Scientist: The target is a Mur ligase C-terminal domain-containing protein from unclassified Planctomycetota, and the sequence shown may be only one domain of it.
Target sequence: MIVLDYAHTVDSMRSLKHALFENFKFNRLILILGFSQDKDLDNILKEVATVGDSIIVTRSKNPRAALPEDLCQRIEKLCYKQPVIFDNTLDAVIEAKRIATKNDLICITGSAYVAGEAMQVLKAI
The starting binder, a nanobody: EVQLQASGGGLVQAGGSLRLSCAASGSDFTLYSMAWYRQSPGKERELVAKSIGDFTKYADSVKGRFTISNDAAKNTVDLQMNSLKPEDTAVYYCNAWAPPPGRSRSYADHVWGQGTQVTVSS

The predicted pose of the binder on its target:
């Protein structure tokens, strides 16, 4: 199961998190995260990264995308988890599908640009 | 490296209660989550209850009867099992989701405890 969403605020990320846990059956949550650099990243990441079992940080092609390395450092500091880094959405989606089992939920979120790129990847494969 | 030690299984009459306990120990480990799984003969191992962050998940078959409790300070997870049914008979496994020690940017994986038998008689 793959969920595409473009939550990018603390409130919308909180709503997404609750919806995932209320409406989907899964053993493990795999997060693909990418954000614009002008967002409230620390507070947004604290809302969503704490419930991710596996975290992949990435970026869209948008010039204002936050660097995956910066997202990784924030998650490590705030949530004590070690994300895996992919420099583009294509590779991130392929990897998430590779590691996912039948009991896993993949959620791709953080910006409309990442969600839009992920949708195109999923249509092509 | 982390090890899980589980206890509390046994034989109980239908309608009874049991409490399973699991403790994580070792050096330089981080736990992303802890959970209980179970496996009945001829069936795949299934998630019973999971604690991650401030969220819990339960299998539909145990909702309202089982309660998972996580004590992060002690790295323990307990499963209170009430209103037990014969269908709950299984080997129960404590589980942690943890990154490999000393590796950066590596995926976490399952760490399994020993199974403990729970048998519910009619």
């Amino acid at each position: 199961m793959i969920v595409l969403d473009y939550a990018h605020t603390v409130d919308s990320m909180r709503s997404l998190k609750h919806a995932l846990f209320e409406n989907f059956k899964f053993n493990r949550l795999i997060l693909i995260l990418g954000f614009s650099q002008d967002k409230d990243l620390d507070n947004i990441l604290k809302e969503v990264a704490t419930v991710g079992d596996s975290i992949i940080v990435t970026r869209s092609k948008n010039p204002r995308a936050a660097l995956p390395e910066d997202l990784c450092q924030r998650i490590e500091k705030l949530c004590y988890k070690q994300p895996v880094i992919f420099d583009n959405t294509l590779d991130a989606v392929i990897e998430a599908k590779r590691i996912a089992t039948k009991n896993d939920l993949i959620c791709i979120t953080g910006s409309a640009y990442v969600a839009g790129e992920a949708m195109q990847v999923l249509k092509a494969i | 490296e982390v090890q899980l030690q589980a206890s509390g299984g046994g034989l109980v009459q239908a309608g009874g209660s049991l409490r399973l306990s699991c403790a994580a120990s070792g050096s330089d480990f981080t736990l992303y989550s802890m959970a209980w799984y179970r496996q009945s003969p001829g069936k795949e191992r299934e998630l019973v209850a999971k604690s991650i962050g401030d969220f819990t998940k339960y299998a539909d078959s145990v909702k309202g009867r089982f309660t998972i409790s996580n004590d992060a300070a002690k790295n323990t997870v307990d499963l209170q099992m009430n209103s037990l049914k014969p269908e709950d008979t299984a080997v129960y496994y404590c589980n942690a989701w943890a990154p490999p020690p000393g590796r950066s940017r590596s995926y976490a994986d399952h760490v399994w405890g020993q199974g403990t038998q729970v048998t519910v008689s009619s």
Every structure and every outcome discussed here comes from computation, not from a laboratory measurement.

Scientist: The first mutant is Y32Q + W97N, numbered straight along the chain. Tyr32, in CDR1, packs against the target's Lys81 and hydrogen-bonds to the backbone of Gln82. Trp97, in CDR3, lies on the target's Arg28 and Asp53 and hydrogen-bonds to Asp53's backbone. How does it compare with the starting design?

Colleague: It is predicted to bind more weakly, so the starting design remains the running best. Gln32 still packs on Lys81 but loses the hydrogen bond, and Asn97 keeps only a hydrogen bond to Asp53. The binder's His110 now packs on Arg28. A likely reason is the loss of two aromatic surfaces, though the pair can't be split.

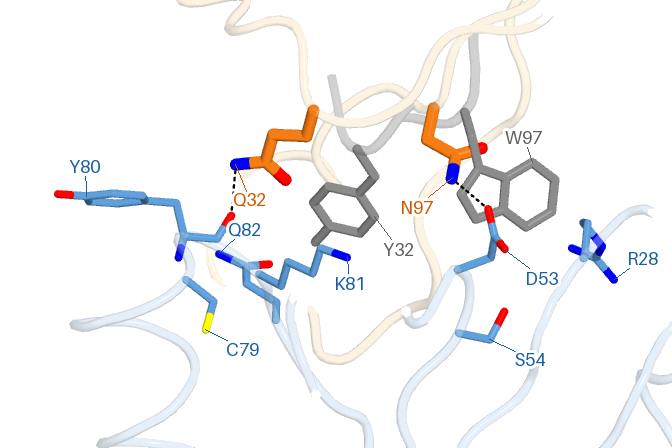
Y32Q and W97N near target residues Arg28, Asp53, Lys81 and Gln82, with old side chains in gray, new ones in orange and the target's residues in blue. Dashes in these pictures mark polar contacts in a single prediction; the text counts only contacts that most of the models share.

Scientist: Next, G53I + R103N. Gly53 is in CDR2, just within reach of the target's Thr50; Arg103 is in CDR3, at the edge of the target's Gln82. Neither makes much contact. What happens?

Colleague: This mutant is predicted to bind much more weakly, and the running best is unchanged. The model no longer settles on a trustworthy placement, so there are no new contacts to read. Isoleucine may be too bulky where glycine sat, but Arg103 changed too, so the cause stays open.

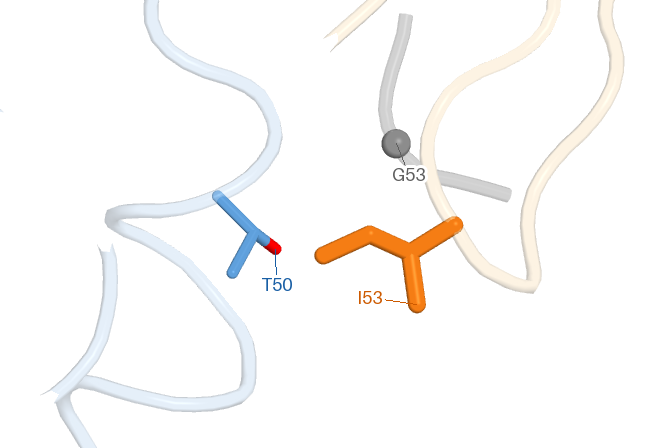
G53I beside the target's Thr50.

Scientist: Then S104I + S106R, both in CDR3. Each serine only grazes the target's Gln82. Does a larger side chain at each position matter?

Colleague: Hardly: the mutant is predicted to bind about as tightly as the running best, which stays as it is. Ile104 and Arg106 still only graze Gln82, while the neighboring Arg105 loses its packing on the target's Cys72. Probably both side chains sit at the rim, where added size finds little to press against.

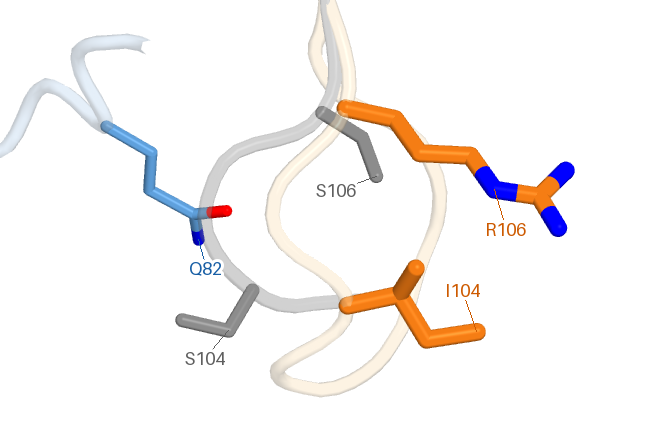
S104I and S106R beside the target's Gln82.

Scientist: Now K57M + A108P. Lys57, in CDR2, packs on the target's Phe21 and Phe26 and hydrogen-bonds to the backbone of Phe24. Ala108, in CDR3, is just close to the target's Asp53. Which way does this go?

Colleague: It is predicted to bind more tightly, and both mutations are carried into the running best. Met57 keeps the packing on Phe21 and Phe26 without the hydrogen bond. Pro108 sits near Asp53 and Ser54, and the binder's Asp54 gains a salt bridge with the target's Lys17. An uncharged methionine plausibly suits the two phenylalanines better than lysine does, but the proline's share is unknown.

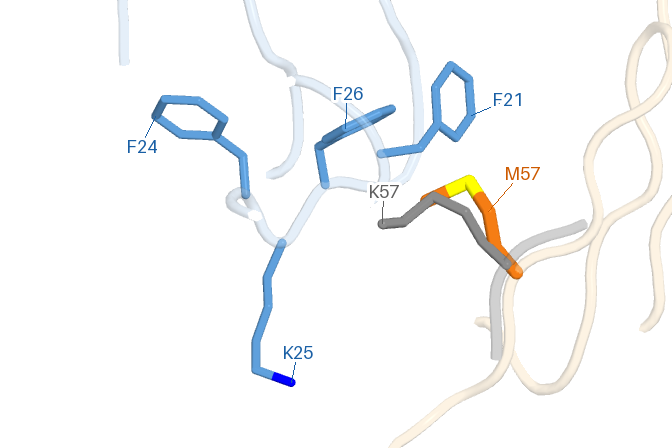
K57M among target residues Phe21, Phe24, Lys25 and Phe26.

Scientist: That salt bridge invites a question. What does D54G do, removing the CDR2 aspartate that pairs with the target's Lys17?

Colleague: The prediction barely moves: this mutant is expected to bind about as tightly, and the running best keeps Asp54. Gly54 has no steady contact with the target. With only this residue changed, the inference is that the salt bridge adds little here.

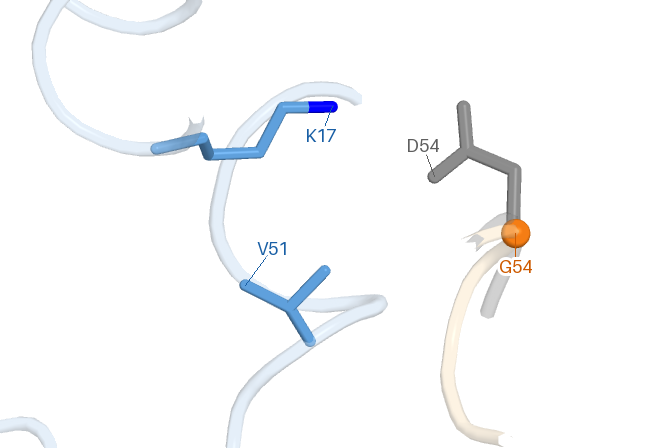
D54G near target residues Lys17 and Val51.

Scientist: Next comes M57F + W97N. Met57 packs on the target's Phe21 and Phe26; Trp97 packs on Arg28 and Asp53 and hydrogen-bonds to Asp53's backbone. Can an aromatic ring at 57 go with a small polar residue at 97?

Colleague: Not according to the model. The mutant is predicted to bind much more weakly, so neither mutation is kept. Phe57 only brushes Phe26, and Asn97 retains the hydrogen bond to Asp53's backbone but not the packing. His110 again packs on Arg28. Lost packing at both positions probably contributes, in proportions this pair can't reveal.

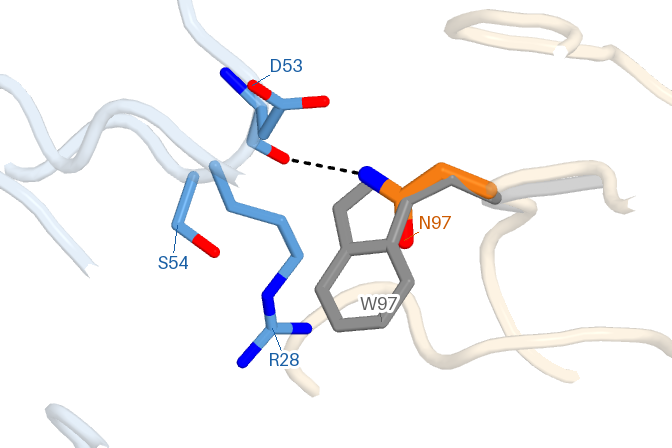
W97N near target residues Arg28, Asp53 and Ser54.

Scientist: Back to Gly53, close to the target's Thr50, this time alone: G53R. What does the long, charged side chain do?

Colleague: G53R is predicted to bind much more weakly, and glycine stays in the running best. Again the model finds no placement it trusts. Since this is a single mutation, the loss belongs to position 53, and the likely reason is that a large side chain has no room there.

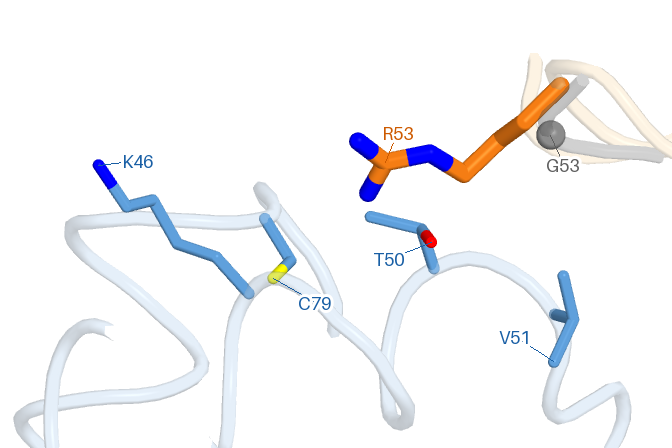
G53R laid onto the earlier design's pose, near target residues Lys46, Thr50, Val51 and Cys79.

Scientist: What about F55L? Phe55, in CDR2, packs on the target's Lys17, His18, Phe21 and Val51.

Colleague: It comes out about level with the running best in predicted binding, and Phe55 stays. Leu55 still packs on Lys17, Phe21 and Val51, giving up only His18, while Asp54 now lies close to the target's Glu47, a like charge. It seems a nonpolar side chain can serve here without being aromatic.

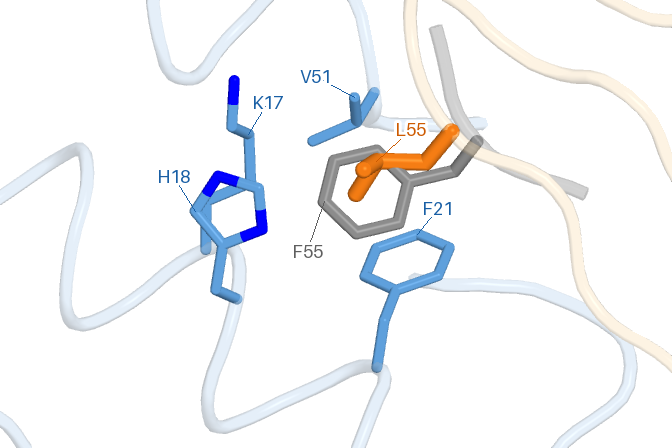
F55L among target residues Lys17, His18, Phe21 and Val51.

Scientist: Then F55P + M57K, which alters that same Phe55 and returns position 57, now packed on the target's Phe21 and Phe26, to the original lysine. What follows?

Colleague: A much weaker binder is predicted, with no dependable pose, and the running best stands. Proline is smaller and more rigid than phenylalanine, so it may fill the site poorly. Lysine was tolerated at 57 in the starting design, but no mutant here separates the two mutations.

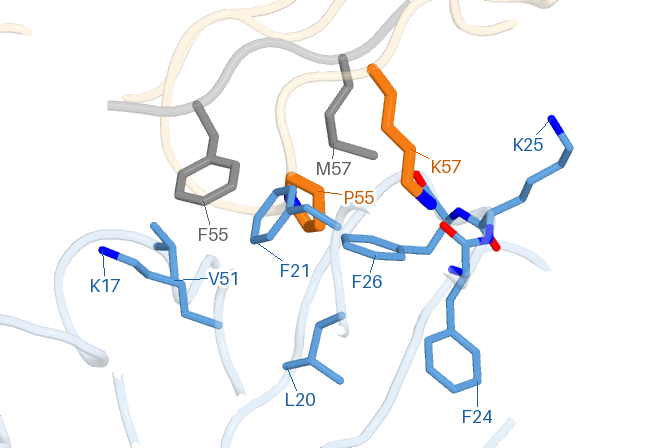
F55P and M57K laid onto the earlier design's pose, near target residues Lys17, Phe21, Phe26 and Val51.

Scientist: Over to CDR3 with R105N + Y107D. Arg105 packs on the target's Cys72 and Pro83, and its backbone hydrogen-bonds to Gln82. Tyr107 packs on Val84, Glu95 and Ile99 and hydrogen-bonds to Glu95. How does the mutant fare?

Colleague: It is predicted to bind much more weakly, so both old residues stay. Asn105 keeps the backbone hydrogen bond but not the packing, and Asp107 is merely near the target's Arg28 and Ser54. Tyr32 shifts its contacts toward the target's Tyr80, and Trp97 loses its packing on Arg28 and its hydrogen bond to Asp53. Aspartate is probably a poor match for nonpolar Val84 and Ile99 and for negative Glu95, though Arg105 changed as well.

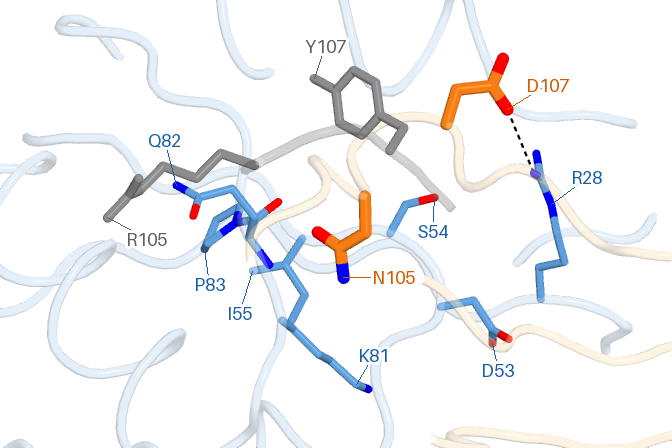
R105N and Y107D with the old binder laid onto the new pose, near target residues Arg28, Ser54, Gln82 and Pro83.

Scientist: And Y107F by itself? It keeps the ring that packs on Val84, Glu95 and Ile99 but drops the hydroxyl that hydrogen-bonds to Glu95.

Colleague: Y107F is predicted to bind more tightly, and it joins the running best. Phe107 packs on the same three target residues and also on Ser54 and Ile56. The gain belongs to this one mutation; a fully nonpolar ring probably suits the valine and isoleucines well enough to outweigh the lost hydrogen bond.

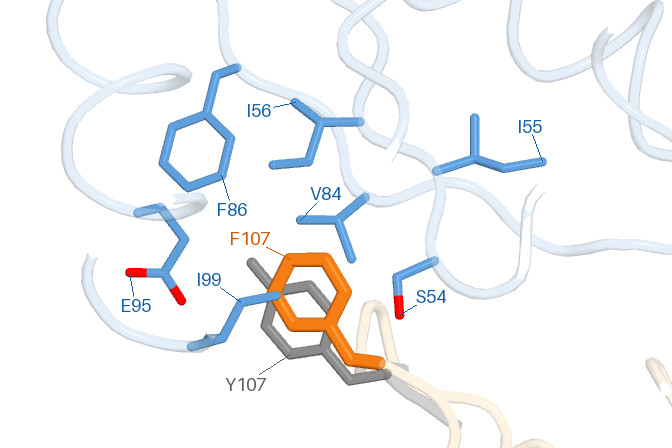
Y107F among target residues Ser54, Ile56, Val84, Glu95 and Ile99.

Scientist: Now W97Q + F107L. Trp97 packs on the target's Arg28 and Asp53 and hydrogen-bonds to Asp53's backbone; Phe107 has the five contacts just listed. Is leucine as acceptable at 107 as it was at 55?

Colleague: This pair can't show that it is: the mutant is predicted to bind much more weakly, and neither mutation is kept. Gln97 only skims Arg28 and Asp53. Leu107 holds Ser54, Val84 and Ile99 but loses Ile56 and Glu95. The binder's Tyr37 and Asn95 also lose hydrogen bonds to Arg28. Replacing two aromatic rings with smaller contact surfaces is the likely theme.

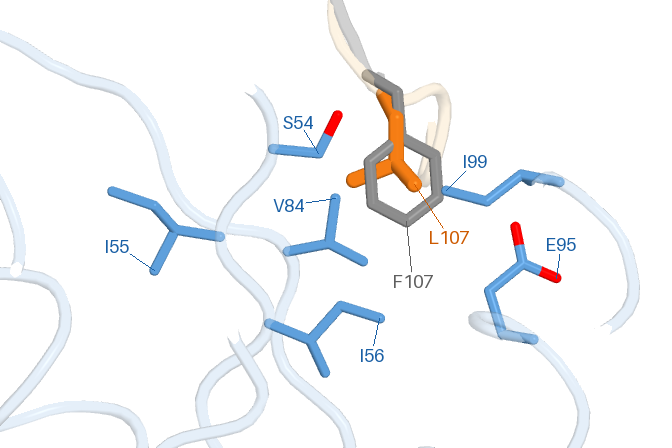
F107L among target residues Ser54, Ile56, Val84, Glu95 and Ile99.

Scientist: Asn95, in CDR3, hydrogen-bonds to the target's Arg28. The next mutant is N95Q + F107Y, which also puts tyrosine back on the Val84 and Ile99 patch. What is the result?

Colleague: Much weaker binding is predicted, and the running best is unchanged. Gln95 has no steady contact, and hydrogen bonds from Tyr37 and His110 to Arg28 go too. Tyr107 regains its hydrogen bond to Glu95 but loses Ser54. Tyrosine alone had trailed phenylalanine by less than this, so the longer side chain at 95 probably adds to the damage.

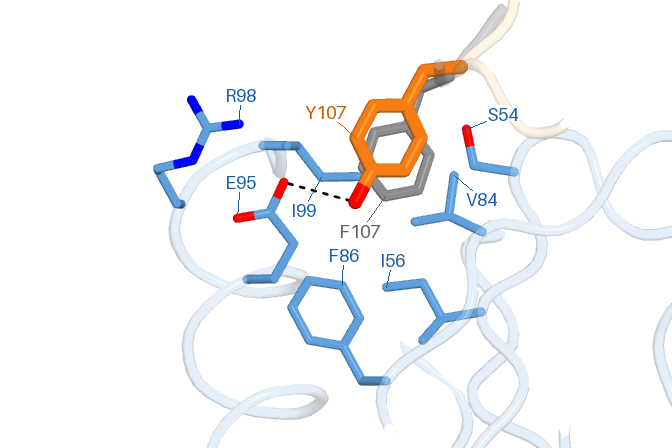
F107Y among target residues Ser54, Ile56, Val84, Glu95 and Ile99.

Scientist: Next, F55M + H110Q. Phe55 packs on the target's Lys17, His18, Phe21 and Val51, and His110, in CDR3, hydrogen-bonds to Arg28. Where does this one land?

Colleague: Ahead: it is predicted to bind more tightly, and both mutations enter the running best. Met55 packs on the same four residues, while Gln110 has no steady contact. Tyr37 now packs on the target's Asn27, and Ile52 adds Gly52. On the other side, Tyr37 and Asn95 lose hydrogen bonds to Arg28, and Asp54 sits near Glu47's like charge. The contacts don't clearly explain the gain, or say which mutation brings it.

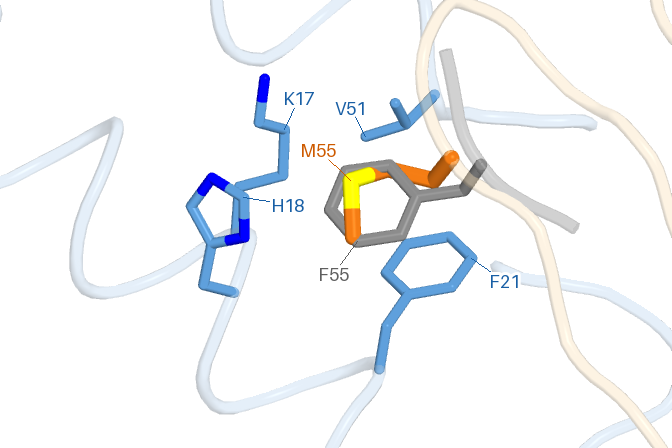
F55M among target residues Lys17, His18, Phe21 and Val51.

Scientist: Then D54W + W97R. Asp54 has its salt bridge with the target's Lys17, close to Glu47, and Trp97 packs on Arg28 and Asp53. What does the model make of the swap?

Colleague: It predicts much weaker binding and offers no reliable pose, so the running best keeps both residues. An arginine at 97 would bring positive charge near the target's Arg28, which may hurt, but the tryptophan at 54 could matter as much.

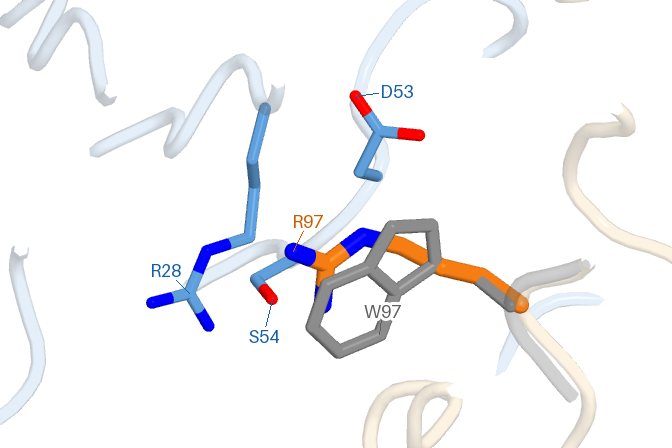
W97R laid onto the earlier design's pose, near target residues Arg28, Asp53 and Ser54.

Scientist: K50R + D54Q is next. Lys50, in CDR2, hydrogen-bonds to the backbone of the target's Asn27 and forms a salt bridge with Asp53; Asp54 still pairs with Lys17. Does keeping the positive charge at 50 suffice?

Colleague: Apparently not in this combination. It is predicted to bind much more weakly, again without a credible pose, and the running best is retained. Losing Asp54's charge cost little in D54G, so arginine's greater bulk at 50 is a reasonable suspect, though unproven.

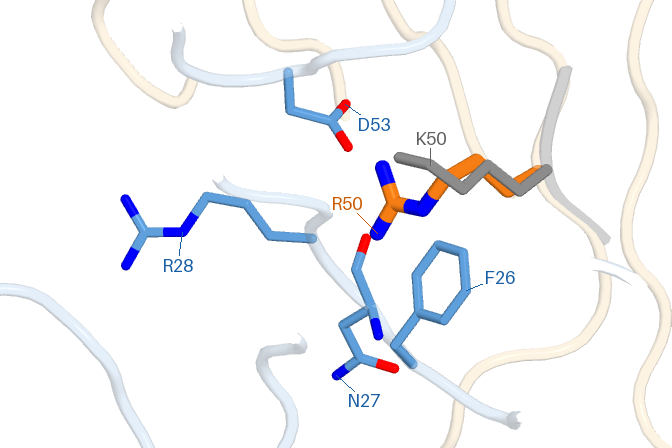
K50R laid onto the earlier design's pose, near target residues Phe26, Asn27, Arg28 and Asp53.

Scientist: And S104T, at the CDR3 serine that grazes the target's Gln82?

Colleague: No real change: it is predicted to bind about as tightly as the running best, which keeps Ser104. Thr104 does pack on Gln82, and Arg105 picks up a salt bridge with the target's Glu69. These additions probably lie too far toward the edge to count for much.

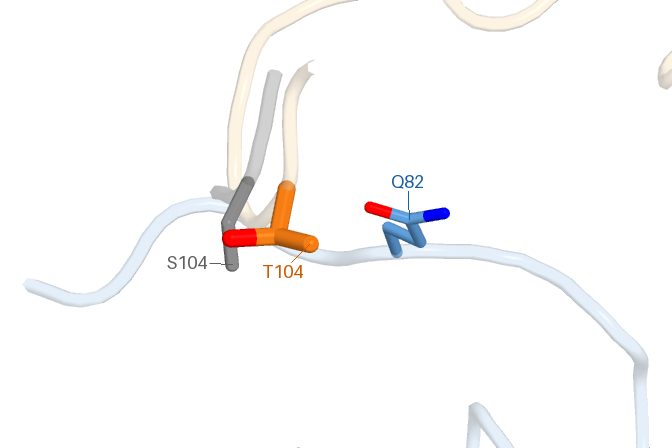
S104T beside the target's Gln82.

Scientist: Which design stands at the end, and how far has it come?

Colleague: The one that gained F55M + H110Q. It also carries K57M, A108P and Y107F, and it is predicted to bind much more tightly than the starting design.
Final sequence: EVQLQASGGGLVQAGGSLRLSCAASGSDFTLYSMAWYRQSPGKERELVAKSIGDMTMYADSVKGRFTISNDAAKNTVDLQMNSLKPEDTAVYYCNAWAPPPGRSRSFPDQVWGQGTQVTVSS

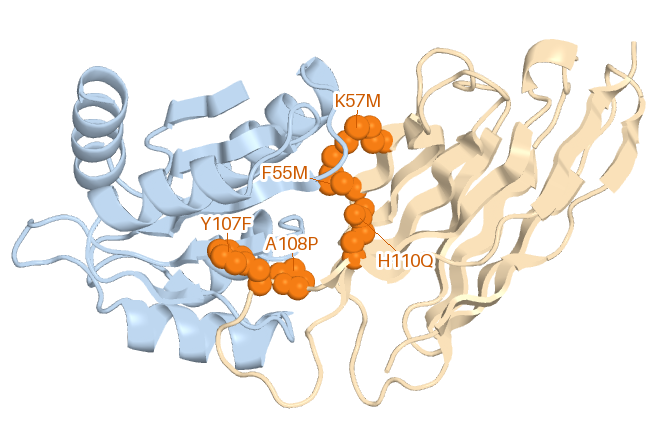
The whole final complex, with the target in pale blue, the binder in pale orange and the side chains that differ from the start as orange spheres.

Scientist: So what does this target want from a binder?

Colleague: The predictions favor nonpolar side chains over its greasy patches. Position 107 has the clearest lesson: phenylalanine beats tyrosine on Ile56, Val84 and Ile99, while leucine and aspartate appear only in weaker pairs. Position 55 accepts phenylalanine, leucine or methionine against Phe21 and Val51; proline appears only in a failed pair. At 57, methionine looks good beside Phe21 and Phe26, but it arrived together with A108P.

Scientist: And the polar parts?

Colleague: Keep Trp97 over Arg28 and Asp53: asparagine, glutamine and arginine all came in weaker mutants, though always with a partner mutation. Lys50, which reaches Asn27 and Asp53, is best left alone, as is Asn95, with similar doubt. Asp54 looks dispensable on its own, since glycine did about as well in an earlier background. Glu44 and Asp60 form salt bridges with the target's Lys102 and Lys25, but neither was tested.

Scientist: What should a designer avoid?

Colleague: Above all, a large side chain at 53: arginine alone was enough to spoil the prediction, and isoleucine failed in a pair. Avoid negative charge at 107 too, with the caution that aspartate was tried only alongside R105N. Little is gained by working on 104 and 106, at the rim by Gln82. Whether any of these designs really binds is still unknown.